Designing a minibinder against a VapC family toxin

A binder at this site has to cover greasy side chains that lie among charged ones. Burying hydrocarbon is generally favorable, but taking water away from a charge is costly unless a polar partner replaces it. The target is a VapC family toxin from a type II toxin-antitoxin system of Pseudonocardiaceae, and the site spans both helices and loops. The binder has 90 residues.

Target sequence: MIYLDSCAAIKLLVAEPESAALVDWLSGRESEVVMSSGLLRVELHRALHRIGAAADVVKQADQLLDGLHLRPIDAVLRDAARLDGQHLRSLDAIHLATALSSASAPTFVTYDTKLARHAHQAGLRVAAPGAPTAALPSEG

Starting binder sequence: SLKDFLRELRQAVPFDIEFTMEETDDGYIYRFETKTLSGTVHVTDNRIEPLSVDNVESQEDNTLVLRDGDYTYRFVVDDGRLYVIVENNQ

All structures and mutation outcomes here come from computational prediction, not from measurement.

At the start, the binder's first helix lies against target residues including Leu12, Val23 and Leu26, while its strands meet the target loop from Val14 to Pro17 and nearby Ile51. Each mutant is made from the best design so far and compared with it.

1. Is L82Q, in the binder's eighth strand, predicted to strengthen or weaken binding? Prediction: It weakens binding greatly. Binder Leu82 only grazes target Ala15, Glu16 and Pro17, yet with glutamine the binder cannot be placed reliably on the target. Such light contacts hardly explain the loss. The leucine may help hold the strand in position through hydrophobic packing within the binder. The starting design stays.

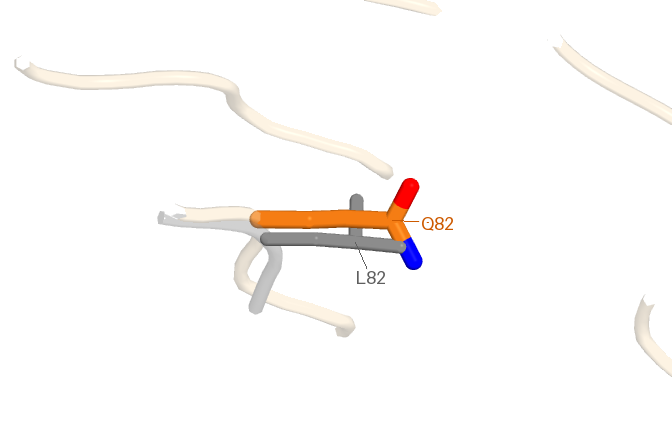
L82Q, with the old side chain gray and the new one orange; target residues, blue in close-ups, are too distant to appear here. Only one of the repeated predictions is pictured each time, with dashes for its possible hydrogen bonds; the text counts only contacts that most of the models share.

2. Does Y83W, in the same strand, loosen or tighten the binder's modelled grip? Prediction: It loosens the grip severely, and tyrosine stays. Binder Tyr83 rests against target Ile10, Val14, Glu16 and Ile51, a mixed surface suited to a ring with a polar tip. The tryptophan mutant has no dependable bound arrangement, possibly because the larger ring does not fit there.

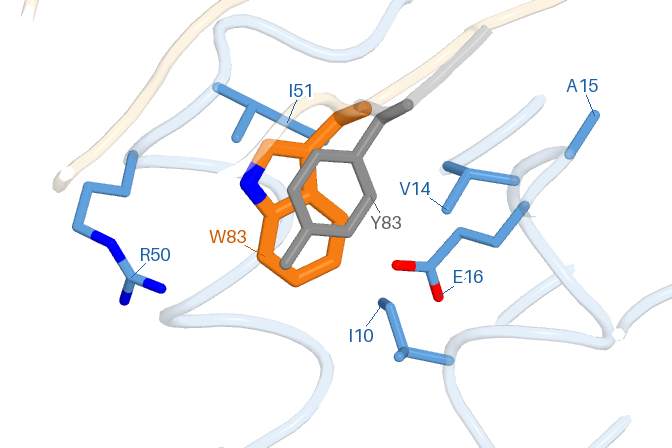
Y83W with target Ile10, Val14, Ala15, Glu16, Arg50 and Ile51.

3. For binding, is Y30F, in the second strand, an improvement or a regression? Prediction: A regression, so it is dropped. Binder Tyr30 lies against target Pro17, and phenylalanine does too. The mutation removes only the hydroxyl, which suggests that this group is useful, although the contacts do not show how.

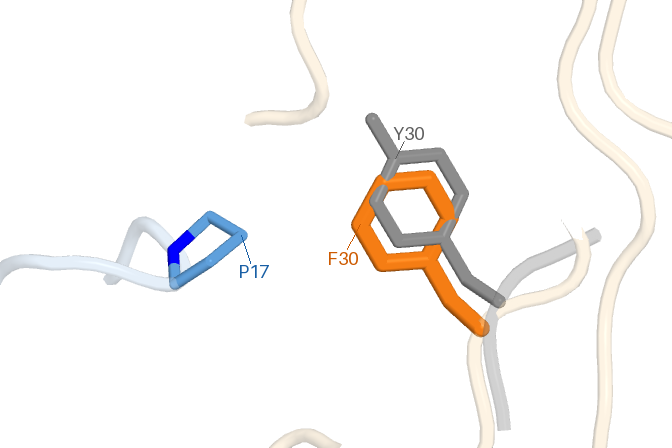
Y30F beside target Pro17.

4. Is L9V, in the first helix, expected to strengthen or weaken binding? Prediction: Neither; binding stays about the same. Binder Leu9 presses against target Leu12, whereas the shorter valine only brushes Leu12 and Val23. Elsewhere, binder Leu2 gains contact with target Gly67. Close packing at position 9 appears dispensable, but the mutation offers no advantage and is not kept.

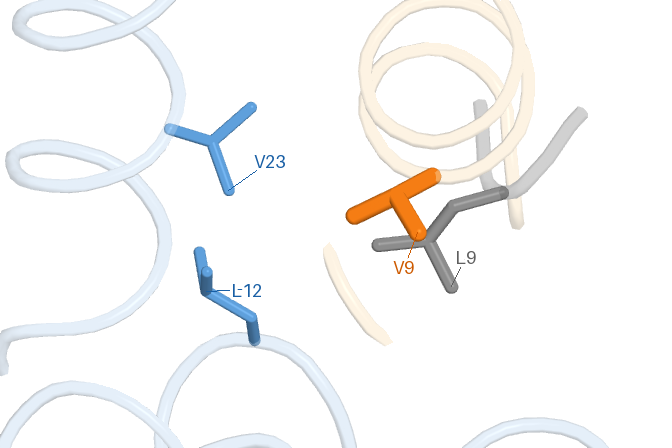
L9V with target Leu12 and Val23.

5. Does R81Q, in the eighth strand, weaken or strengthen the computed hold on the target? Prediction: It weakens the hold. Binder Arg81 sits near target Lys11, another positive charge. Neutral glutamine removes that pairing but makes only glancing contact with target Lys11 and Glu16. Arginine's attraction to the nearby acidic Glu16 may outweigh the repulsion, and arginine is retained.

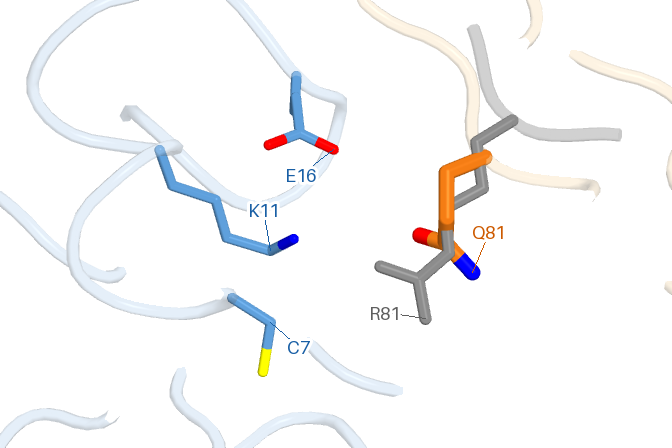
R81Q with target Cys7, Lys11 and Glu16.

6. Is R81Y a step forward or back from the best design so far? Prediction: A step back for binding, so Arg81 stays. Tyrosine also removes the like charge near target Lys11, but its ring merely skims target Glu16 and Tyr111. With both an amide and an aromatic ring falling short, a long, positively charged side chain seems preferred here.

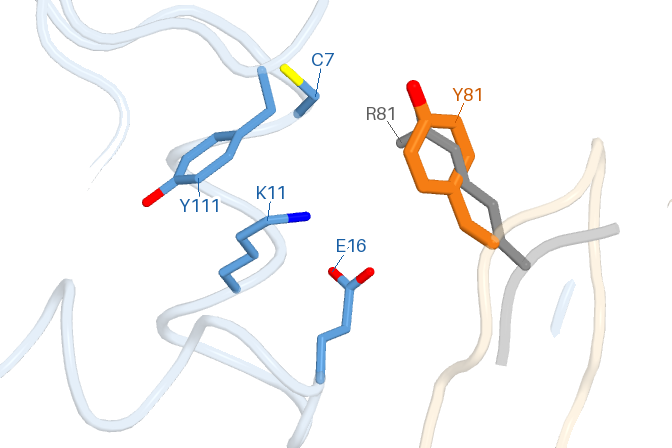
R81Y with target Cys7, Lys11, Glu16 and Tyr111.

7. Is V76T, in the seventh strand, predicted to strengthen or weaken binding? Prediction: It weakens binding and is set aside. Both binder Val76 and its replacement sit against target Ile51. Threonine has nearly the shape of valine but exchanges a methyl for a hydroxyl, so the likely cost is a polar group placed against a hydrocarbon surface.

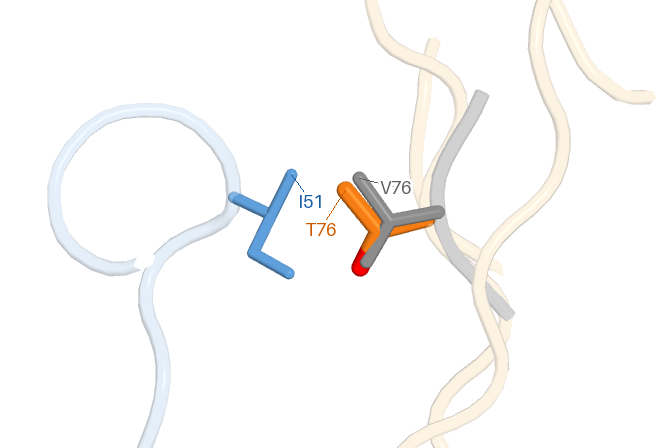
V76T beside target Ile51.

8. Does P14A, in the loop after the first helix, loosen or tighten the modelled grip? Prediction: It tightens the grip. Binder Pro14 has no consistent contact with the target, and alanine only just reaches target Ala15. That touch explains little; removing proline's backbone constraint may let the loop settle more comfortably. This mutant becomes the best design so far, and Ala14 is carried forward.

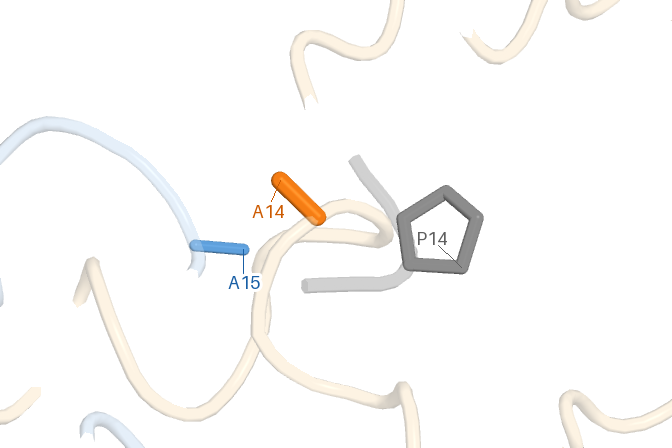
P14A near target Ala15, with the old binder superimposed on the new pose.

9. In binding terms, is V86P, in the eighth strand, an improvement or a regression? Prediction: A regression, so valine stays. Neither residue keeps a contact with the target, and the loss comes despite a new salt bridge between binder Arg81 and target Glu16. Proline lacks a backbone amide hydrogen and often distorts strands, so it may disturb this one, which carries several interface residues.

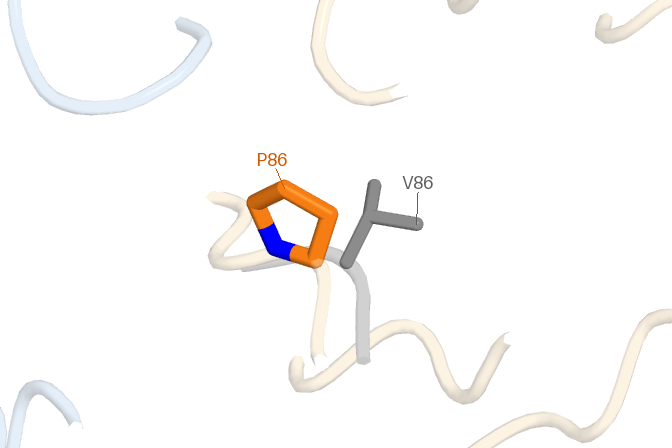
V86P, with no target residue near enough to be drawn.

10. Is R74Q, in the seventh strand, expected to strengthen or weaken binding? Prediction: Neither; binding is essentially unchanged. Binder Arg74 donates a hydrogen bond to the backbone of target Gly52, while glutamine makes no lasting target contact. That bond apparently adds little, perhaps because water serves the backbone equally well. The mutation is not adopted.

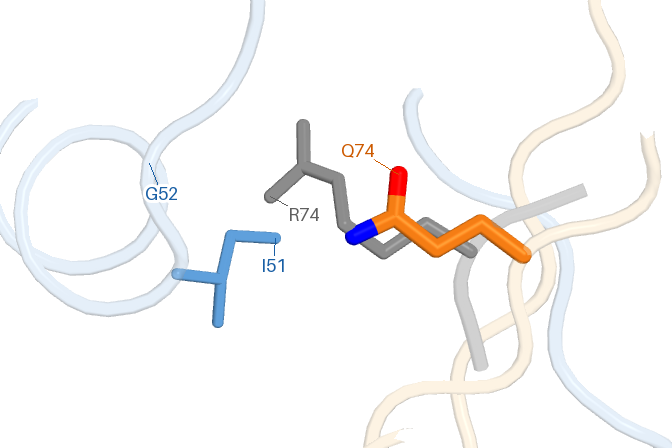
R74Q with target Ile51 and Gly52.

11. Does L9T, in the first helix, weaken or strengthen the computed grip? Prediction: Neither; the grip is much the same, and leucine stays. The packing of binder Leu9 against target Leu12 gives way to light touches on Leu12 and Val23. Binder Phe5 gains contact with target Leu13, while binder Arg10 loses its packing against Val23. Together with L9V, this suggests that position 9 tolerates a smaller side chain, even a polar one.

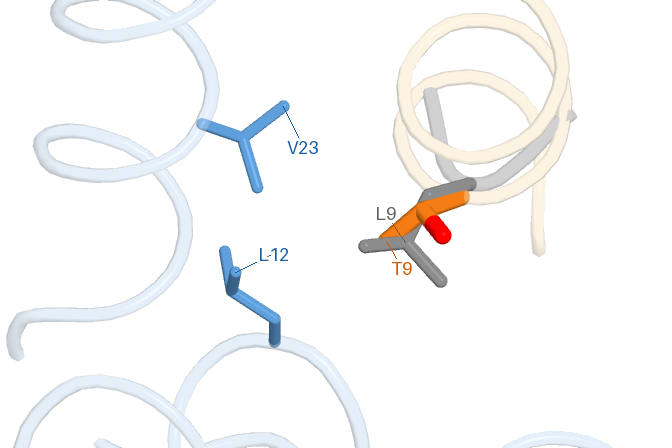
L9T with target Leu12 and Val23.

12. Is Y83R, in the eighth strand, a gain or a loss against the best design so far? Prediction: A loss in binding, so it is dropped. In this design binder Tyr83 contacts target Val14, Glu16 and Ile51. Arginine keeps Val14, adds Ile10 and forms a salt bridge with Glu16, but it gives up Ile51 and approaches the positive target Arg50. Repulsion and altered packing plausibly cost more than the salt bridge returns.

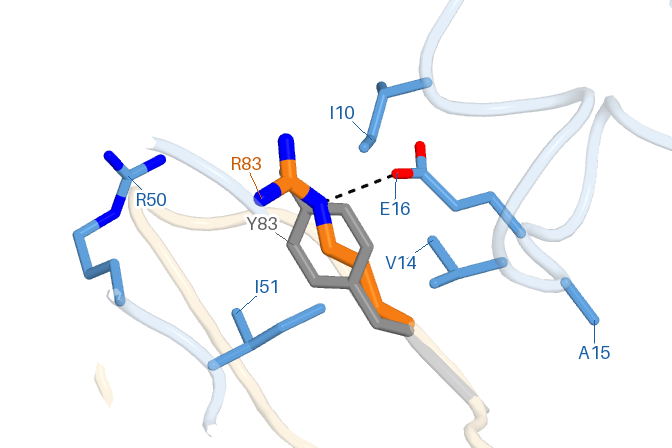
Y83R with target Ile10, Val14, Ala15, Glu16, Arg50 and Ile51.

13. Is K3R, near the start of the first helix, predicted to strengthen or weaken binding? Prediction: Neither; binding stays about level. Binder Lys3 lies along target Glu30 and forms a salt bridge with it, and arginine does both as well. Either long, positive side chain seems to suit this acidic partner. Lysine is retained.

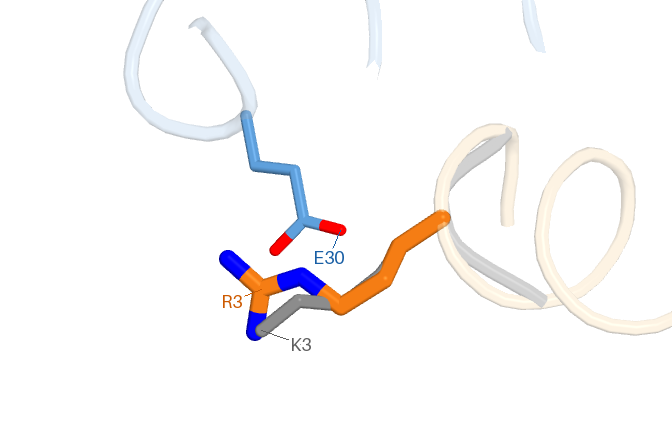
K3R beside target Glu30.

14. Does F15W, in the loop after the first helix, loosen or tighten the modelled hold? Prediction: It loosens the hold, and phenylalanine stays. Binder Phe15 nestles among target Leu12, Leu13, Val14, Ala15 and Ser19. Tryptophan keeps these and adds Lys11, while binder Ile85 and Glu87 gain contact with target Ala53 and Ala54, respectively. The added contacts do not explain the loss; the bigger ring may strain an already snug fit.

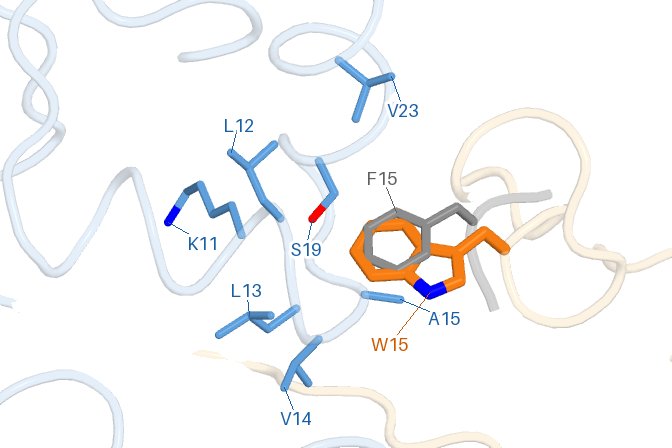
F15W with target Lys11 through Ala15, Ser19 and Val23.

15. For binding, is F19A, in the first strand, an improvement or a regression? Prediction: A large regression, so it is discarded. Binder Phe19 covers target Glu16 and Pro17, whereas alanine has no stable contact with the target. Binder Met21 now reaches Pro17, evidently without making up the difference. Aromatic faces pair well with proline rings, and losing that pairing is the probable cause.

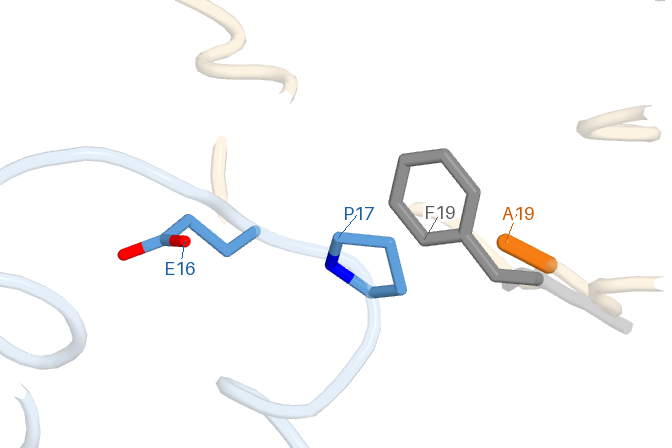
F19A with target Glu16 and Pro17.

16. Is L82H, in the eighth strand, expected to strengthen or weaken binding? Prediction: It weakens binding sharply, and leucine stays. In the best design so far, binder Leu82 rests on target Pro17. With histidine, as with glutamine, no trustworthy model of the complex emerges. Both replacements are more polar than leucine, which supports the inference that this position needs a hydrophobic side chain.

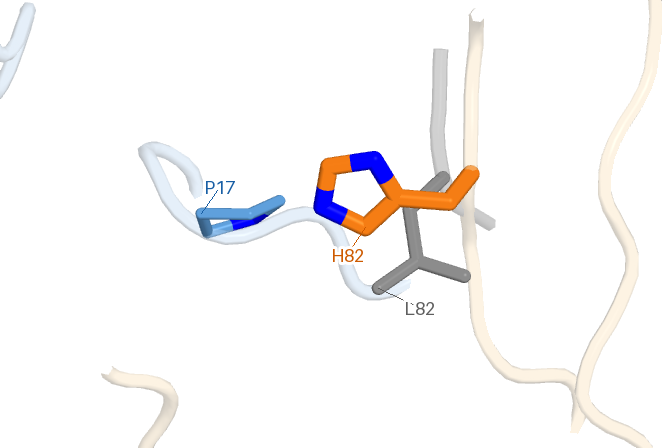
L82H near target Pro17.

17. Does M21A, in the first strand, weaken or strengthen the computed grip? Prediction: It strengthens the grip. Binder Met21 contacts target Pro132, and alanine preserves that contact despite its size. Binder Tyr28 now meets Pro132 too, so trimming the methionine may make room for the ring to approach the proline. M21A joins P14A in the best design so far.

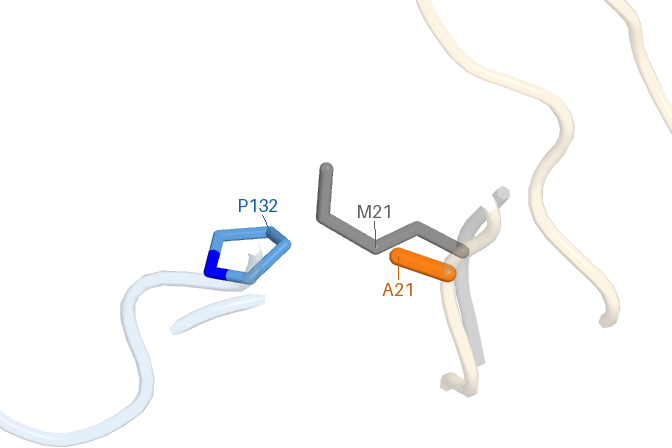
M21A beside target Pro132.

18. Is F19W, in the first strand, an improvement or a regression over the best design so far? Prediction: An improvement in binding, and it is kept. Binder Phe19 lies against target Glu16 and Pro17; tryptophan rests on Pro17 alone. Binder Arg81 gains a salt bridge with Glu16 and a hydrogen bond to the backbone of target Cys7. Binder Leu9 also gains target Val23, while binder Phe15 loses target Leu13. The benefit may come from the broader ring, from these surrounding adjustments, or from both.

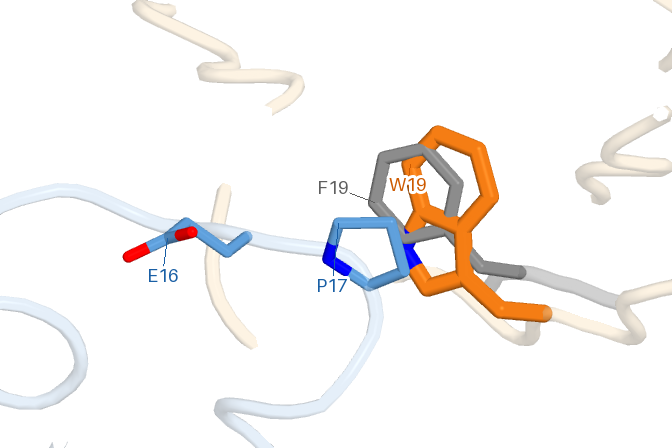
F19W with target Glu16 and Pro17.

The best design overall carries P14A, M21A and F19W. It is predicted to bind far better than the starting design, and its interface is modelled with confidence.

Final binder sequence: SLKDFLRELRQAVAFDIEWTAEETDDGYIYRFETKTLSGTVHVTDNRIEPLSVDNVESQEDNTLVLRDGDYTYRFVVDDGRLYVIVENNQ

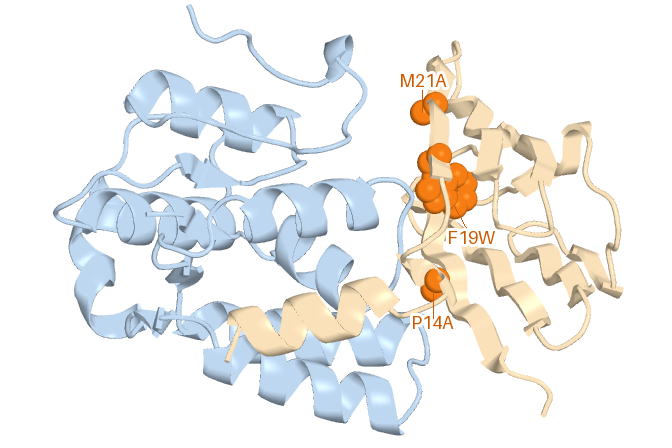
The whole final complex, with the target pale blue, the binder pale orange and the side chains that differ from the start as orange spheres.

What does this target want from a binder? The predictions favor aromatic and hydrophobic side chains around the target loop from Val14 to Pro17. Target Pro17 is best met by a large ring at binder position 19, tryptophan ahead of phenylalanine, together with binder Tyr30 and Leu82. Along the rest of the loop they favor binder Phe15 and Tyr83, with Arg81 supplying a positive partner for target Glu16. Nonpolar valine is preferred to threonine at binder position 76, and alanine to the starting residues at 14 and 21.

The binder's first helix covers further hydrophobic surface through Leu2, Phe5 and Leu6, and its Arg10 pairs with target Asp24, while binder Val84 makes a backbone hydrogen bond with target Ala15. These positions are not mutated, so their importance is untested. Binder position 3 accepts lysine or arginine opposite target Glu30, and positions 9 and 74 tolerate the replacements tried.

The predictions argue against polar residues at binder position 82, removing the ring at 19 or the hydroxyl at 30, tryptophan at 15 or 83, arginine at 83, neutral replacements at 81, and proline at 86. An extra contact or salt bridge is not enough by itself to improve predicted binding.